# Mutating a nanobody against a bacterial RNA-binding S4 domain protein

Target, a bacterial RNA-binding S4 domain protein or one domain of it: METDPNERDAKPLRLDHFLKLAGFVDTGGQAKMLIQSGEVLVNGQLETRRRRQLQPGDVIQLGEYEASVELEEDDEDDSE

Starting nanobody: DVQLVESGGGLVQAGGSLRLSCAASGFLSEDDYLYWGRQAPGKGREWVSFITLAGGYMAYASSVKGRFTISRDNAKNTLYLQMNNLKPEDTALYYCAKGRDVYDTIVYSWGQGTQVTVSS

Here is the predicted structure of the unmutated complex.
């Protein structure tokens, strides 16, 4: 019996998807270009992997813009 | 056609609080994302916060982190923005949006906005 690799990973917010959702870019291709060209910092460190998984508490910087990621605490267990 | 109606804006003194609501009249699915944005007089639109309905990831612009809290009530199809410690620079038309990832872009449905005015 083997675990399904897809079942082992939650689907966290990826860096490229974050840029699109926050409106920094219009398309995933634009997000890829910014990330791979070295325009994006995560927690003060250069990040070139577009599929970087963001964690609660992460801070994303693009130019002078800065944003933070959190996880909805009440949603840890939808049935409290 | 999804209709989004913001409410809860008003005039408030600096340091005060307001709670904005965004009622959606259409269907919300786990593929949807909910947004708050704002536009101050003479400025471009500014993203404030979003929440993903799948997974509950929230994100905040640094200008509002620690002061604003996004939340939702799925039973009422309603998005909220709790705004505390308001500052004059928070004065803007606040609008909500529903987004859905379609192919490689986000398709948006926008509200009309509610005015927030913060006096010093």
């Amino acid at each position: 019996m083997e675990t399904d690799p897809n079942e082992r990973d939650a689907k966290p917010l990826r860096l490229d998807h974050f840029l699109k959702l926050a409106g920094f870019v219009d398309t995933g291709g634009q997000a890829k270009m910014l990330i791979q060209s070295g325009e994006v910092l995560v927690n003060g460190q250069l990040e070139t992997r577009r599929r970087r998984q963001l964690q609660p508490g992460d801070v994303i910087q693009l130019g002078e813009y800065e944003a933070s990621v959190e996880l909805e605490e009440d949603d840890e267990d939808d049935s409290e | 056609d999804v209709q989004l109606v913001e409410s809860g804006g008003g005039l408030v003194q600096a340091g005060g609080s307001l709670r904005l609501s965004c009622a959606a009249s259409g269907f919300l699915s786990e593929d949807d994302y909910l947004y708050w944005g704002r536009q101050a007089p003479g400025k471009g639109r500014e993203w404030v916060s979003f929440i993903t309905l799948a997974g509950g990831y929230m994100a905040y612009a640094s200008s509002v982190k620690g002061r604003f809290t996004i939340s939702r009530d799925n039973a009422k199809n309603t998005l909220y923005l709790q705004m505390n410690n308001l500052k004059p620079e928070d004065t803007a038309l606040y609008y909500c949006a529903k987004g859905r990832d379609v192919y490689d872009t986000i398709v948006y449905s926008w509200g009309q906005g509610t005015q927030v005015t913060v006096s010093s």

The site combines a largely hydrophobic target patch (L13, F18, L21, A22), polar neighbours H17 and K20, a helix start at G28 and G29, and a strand from E66 to L71 followed by E72. The binder's CDR2 and adjoining framework pair with that strand and cover the patch, while CDR3 reaches H17, K20 and the glycines.

All structures and binding effects here come from a prediction model, so they are plausible estimates rather than measurements. Each step mutates the template, the best binder so far. Numbering is sequential along each chain, not an antibody scheme.

## M to L at position 58, T to A at position 105

The model predicts improved binding for this pair, and both mutations enter the template. Binder L58 keeps methionine's backbone hydrogen bond to target E70 and its packing against E70 and E72, and adds L71. Position 105 stays peripheral, while binder Y33 gains a hydrogen bond to target H17. Branched leucine may fit the strand better, but neither mutation is tested alone.

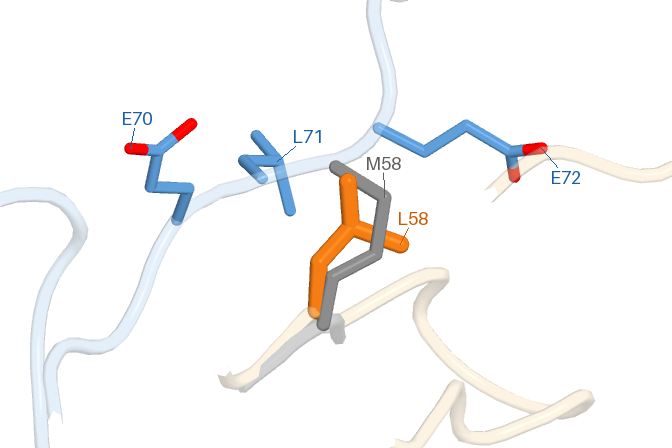
M to L at position 58, with the old side chain gray, the new one orange and target E70, L71 and E72 blue. Here and below, any dashes link polar atoms that lie close in one sampled model; the description keeps to bonds found in a majority of the models.

## Y to K at position 33, I to P at position 106

For these mutations, predicted binding is far lower. In the template, Y33 touches target H17 and L21, and I106 touches target K20 and L21. The mutant cannot be placed reliably, so its contacts are unknown. Lost hydrophobic cover or a proline-constrained CDR3 could be responsible.

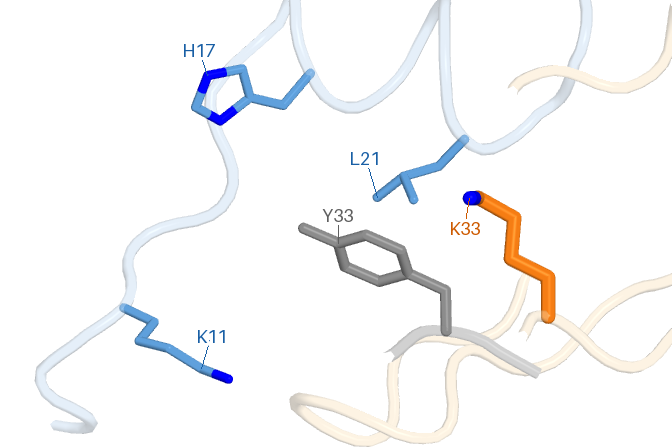
Y to K at position 33, with target K11, H17 and L21.

## Y to T at position 57, D to S at position 104

Introduced into the template, these mutations produce a predicted loss in binding. Binder Y57 spans target P12, L13 and L71, whereas threonine reaches only L13. Serine gives up aspartate's hydrogen bonds to the backbone of target G28 and G29. Either shortening could account for the loss.

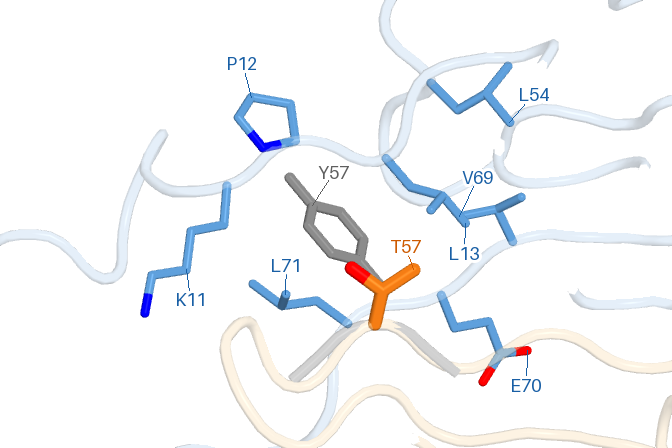
Y to T at position 57, with target residues including P12, L13 and L71.

## G to W at position 55

This mutation compromises predicted affinity. Glycine only grazes the target, while tryptophan rests against target A10 and K11. Elsewhere, binder K65 loses its hydrogen bond to target S68. The added packing does not pay, perhaps because CDR2 benefits from glycine's backbone freedom here.

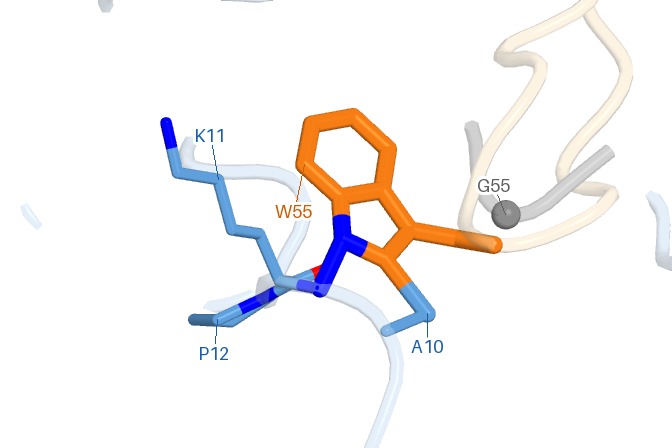
G to W at position 55, with target A10, K11 and P12.

## Y to E at position 33, L to K at position 58

Given these mutations, the model expects diminished binding. Binder E33 keeps target L21 but loses H17, and binder D101 also loses its hydrogen bond to that histidine. Binder K58 drops target L71 and forms no salt bridge with E70 or E72, despite their opposite charge. The two effects cannot be separated.

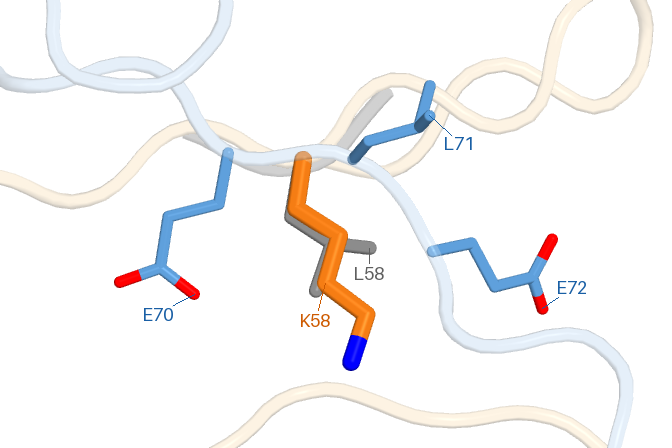
L to K at position 58, with target E70, L71 and E72.

## D to E at position 31, D to R at position 104

This pair is a large loss for predicted binding. Neither new residue holds a lasting target contact. Binder D31 only brushes target K11, but D104 hydrogen-bonds to the backbone of target G28 and G29. Aspartate suits the exposed amides at a helix start and arginine does not, so position 104 is the likelier cause, though it is not isolated.

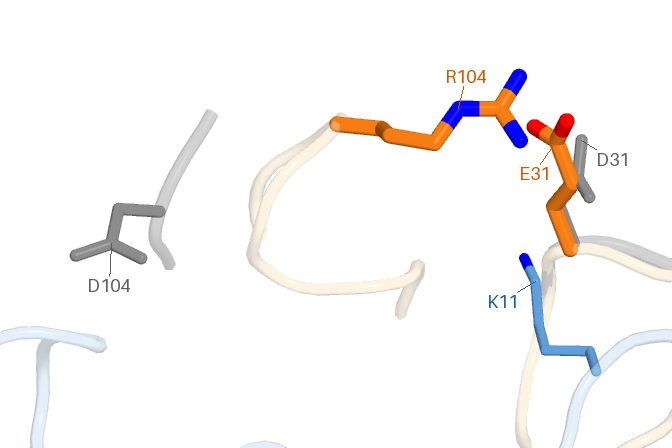
D to R at position 104 and D to E at position 31, with the old binder laid onto the new pose and target K11 drawn.

## I to K at position 106

The model predicts impaired binding for this mutation. Isoleucine lies against target K20 and L21, whereas lysine finds no stable partner, and binder Y33 loses hold of target H17. A positive charge is probably a poor substitute for a hydrophobic group beside a leucine and another lysine.

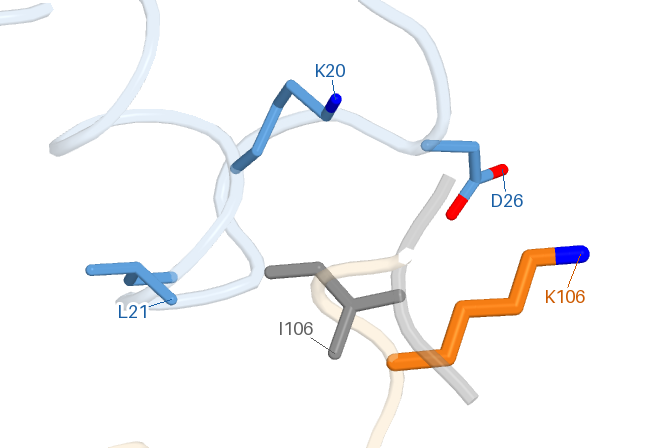
I to K at position 106, with target K20, L21 and D26.

## Y to F at position 57

For this mutation, predicted binding is about steady, and the template keeps tyrosine. Phenylalanine covers the same target residues, P12, L13 and L71. This suggests that the ring does the work on this nonpolar surface and the hydroxyl adds little.

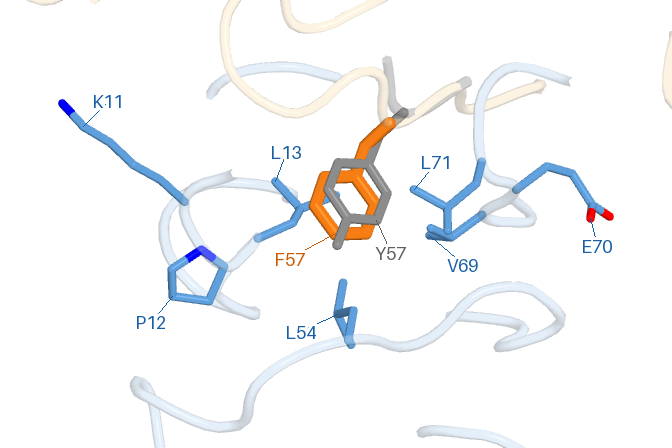
Y to F at position 57, with target residues including P12, L13 and L71.

## G to A at position 56, D to S at position 101

Made in the template, these mutations produce a large loss in computed binding. Binder A56 retains the backbone hydrogen bond to target E72, but binder Y57 slips off target P12, and L58 off target L71. Serine loses aspartate's hydrogen bond to target H17 and salt bridge to K20. Both a disturbed CDR2 and the missing polar contacts may contribute.

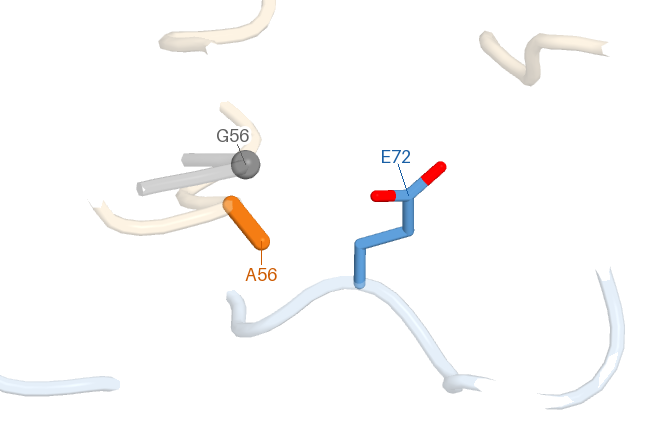
G to A at position 56, with target E72.

## L to H at position 58

This mutation weakens modelled affinity. The backbone hydrogen bond to target E70 survives, but packing shrinks from E70, L71 and E72 to E72 alone. A flat, polar ring seems to follow the strand less well than leucine.

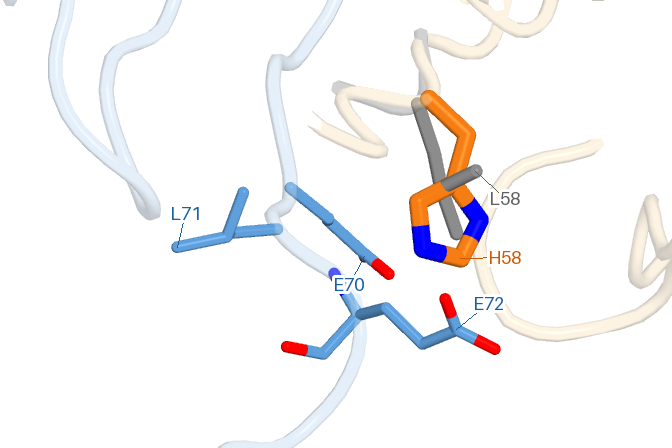
L to H at position 58, with target E70, L71 and E72.

## Y to L at position 57

Given leucine here, the model expects diminished binding. It keeps target L13 and L71 and adds target P56 and V69, but leaves P12. Since phenylalanine is tolerated, aromatic shape appears to matter beyond simple hydrophobicity.

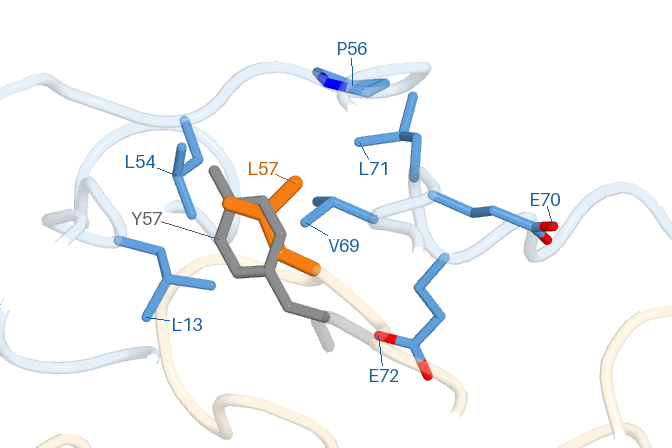
Y to L at position 57, with target residues including L13, P56, V69 and L71.

## Y to N at position 33, Y to F at position 57

This pair is predicted to be roughly binding-neutral and is not carried forward. Binder F57 again preserves the ring contacts. Binder N33 keeps target L21 but loses tyrosine's hydrogen bond and packing with H17, so those contacts look dispensable, at least in this combination.

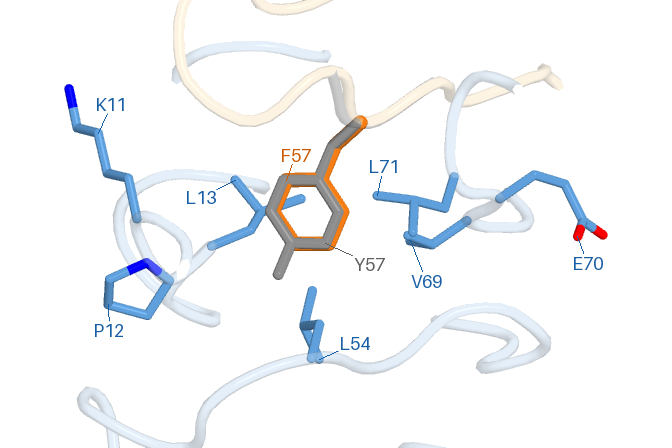
Y to F at position 57, with target residues including P12, L13, V69 and L71.

## Y to Q at position 33

The model's output for glutamine is impaired binding. Like asparagine, it holds target L21 and lets go of H17. The contacts do not explain why it fares worse than the asparagine-containing pair.

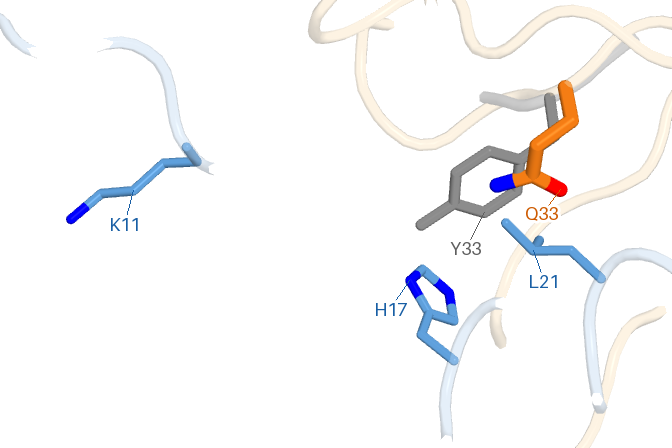
Y to Q at position 33, with target K11, H17 and L21.

## L to F at position 58

For this mutation, predicted binding is far lower. Phenylalanine keeps target E70 and E72 but loses L71, and binder K65 loses its salt bridge to target E70. A rigid ring may be too bulky here, although the contact changes look modest for so large a drop.

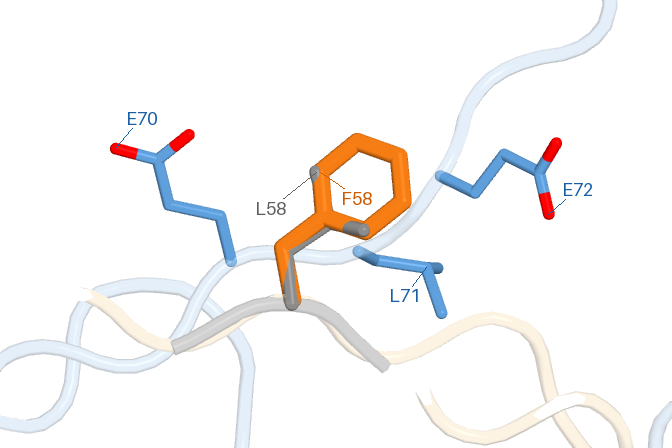
L to F at position 58, with target E70, L71 and E72.

## G to R at position 56, I to W at position 106

Introduced into the template, these mutations produce a predicted loss in binding. Binder R56 keeps the backbone bond to target E72 and adds packing there. Tryptophan abandons isoleucine's contacts with target K20 and L21, and binder Y33 parts from target H17. That resembles lysine at position 106, which points toward the tryptophan without isolating it.

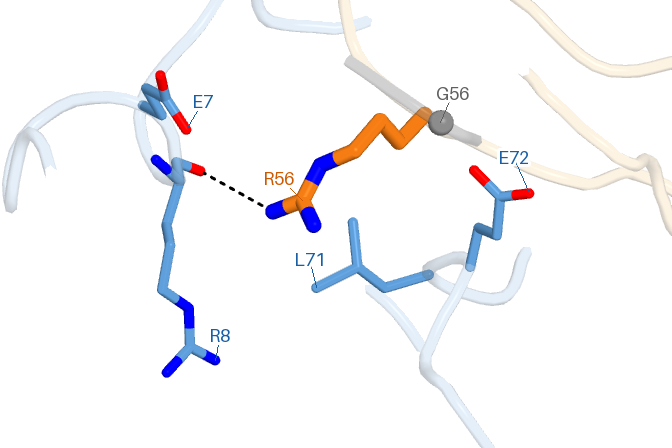
G to R at position 56, with target E7, R8, L71 and E72.

## L to Y at position 58, A to R at position 105

These mutations severely compromise predicted affinity. Tyrosine keeps all of leucine's contacts, and arginine, like alanine, only skims target K20 and D26, now brushing T27 too. The contacts leave the drop unexplained, though it fits the poor showing of other rings at position 58.

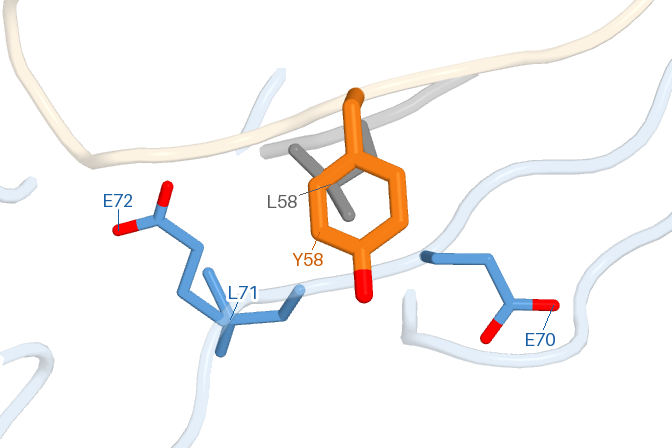
L to Y at position 58, with target E70, L71 and E72.

## Y to R at position 57

Given arginine here, the model expects diminished binding. It still touches target L13 and L71, but loses P12 and brings its charge close to target R8. Repulsion probably adds to the cost of removing the ring.

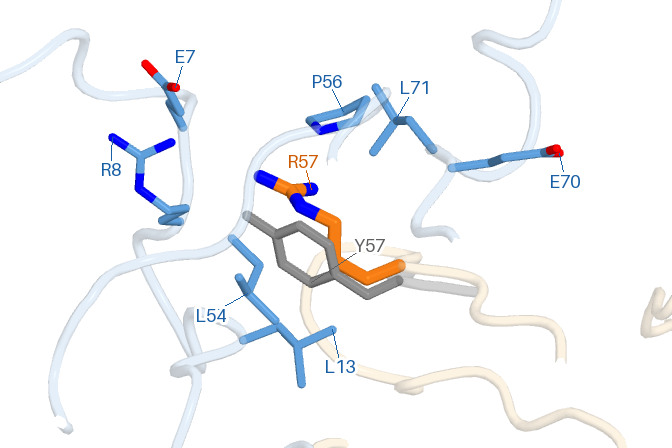
Y to R at position 57, with target residues including R8, L13 and L71.

## A to H at position 59

This mutation is a large loss for predicted binding. Alanine sits against target F18, and histidine also reaches A22 and A67, while binder W47 loses contact with target F24. The extra contacts likely reflect crowding, with a polar ring forced into a small hydrophobic space.

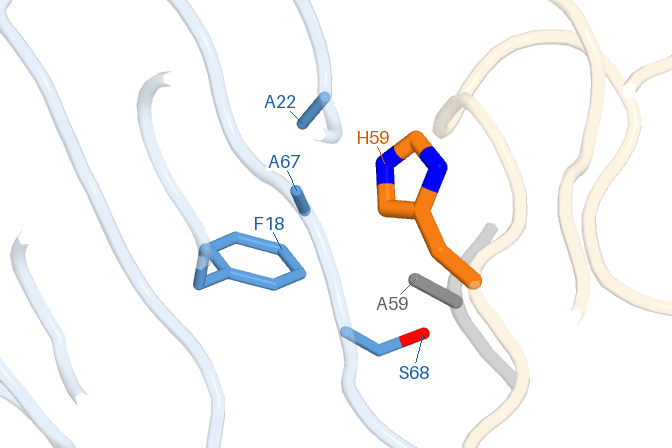
A to H at position 59, with target F18, A22, A67 and S68.

## Y to E at position 35

The model predicts improved binding for this mutation, which enters the template. Tyrosine packs against target L21 and hydrogen-bonds to its backbone, whereas glutamate hardly reaches it. Binder F50 gains target L13 and I51 gains target E72, while D101 loses its salt bridge to target K20. Removing bulk may let CDR2 settle, but both gains also occur in poorer designs, so the contacts give no clear explanation.

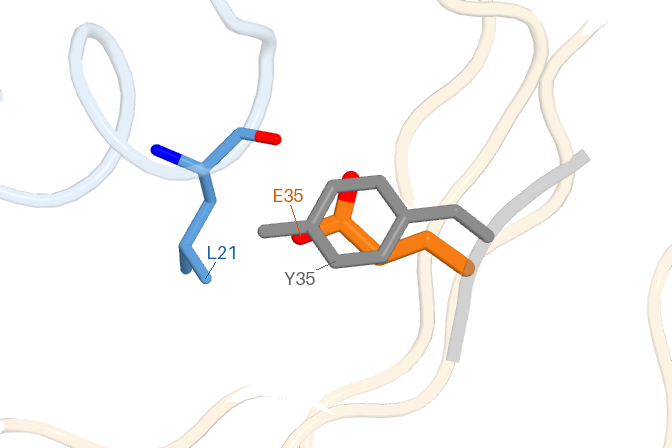
Y to E at position 35, with target L21.

## The final design

The best design carries Y to E at position 35, M to L at position 58 and T to A at position 105. It is predicted to bind better than the start, with a confidently modelled interface.

Final nanobody: DVQLVESGGGLVQAGGSLRLSCAASGFLSEDDYLEWGRQAPGKGREWVSFITLAGGYLAYASSVKGRFTISRDNAKNTLYLQMNNLKPEDTALYYCAKGRDVYDAIVYSWGQGTQVTVSS

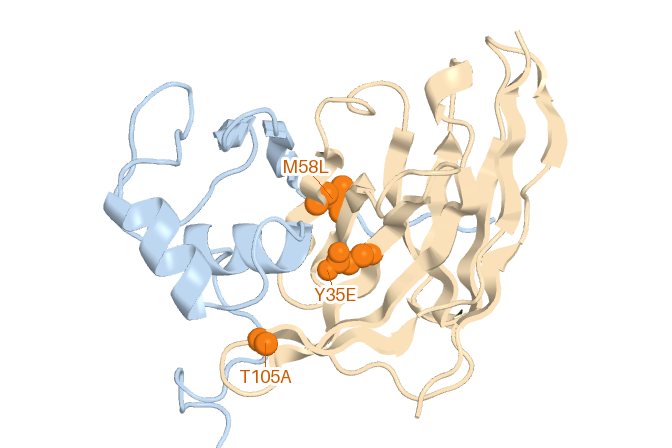
The final complex, with the target pale blue, the binder pale orange and side chains that differ from the start as orange spheres.

## What this target wants from a binder

The predictions favor a binder that pairs with the target strand, through backbone hydrogen bonds from binder G56, L58, Y60 and S62 to target E72, E70, S68 and E66. Binder K65 and R72 add salt bridges to target E70 and E72, while binder W47 and F50 cover the hydrophobic patch.

Within CDR2, they favor tyrosine or phenylalanine at position 57 against target P12, L13 and L71, leucine at 58, and a small alanine at 59 against target F18. Glycine beats tryptophan at 55 and is the cautious choice at 56, where replacements appear only in pairs.

In CDR3, they favor isoleucine at 106 beside target K20 and L21. Paired mutations also support keeping aspartate at 104, against target G28 and G29, and at 101, against target H17. In CDR1, glutamate is preferred to tyrosine at 35, and tyrosine is a sound choice at 33, although asparagine is tolerated alongside F57.

The predictions disfavor rings at binder position 58, histidine at 59, nonaromatic residues at 57, and positive charge at 57 or 106, near target R8 and K20. A larger side chain that touches more of the target can still lower predicted binding.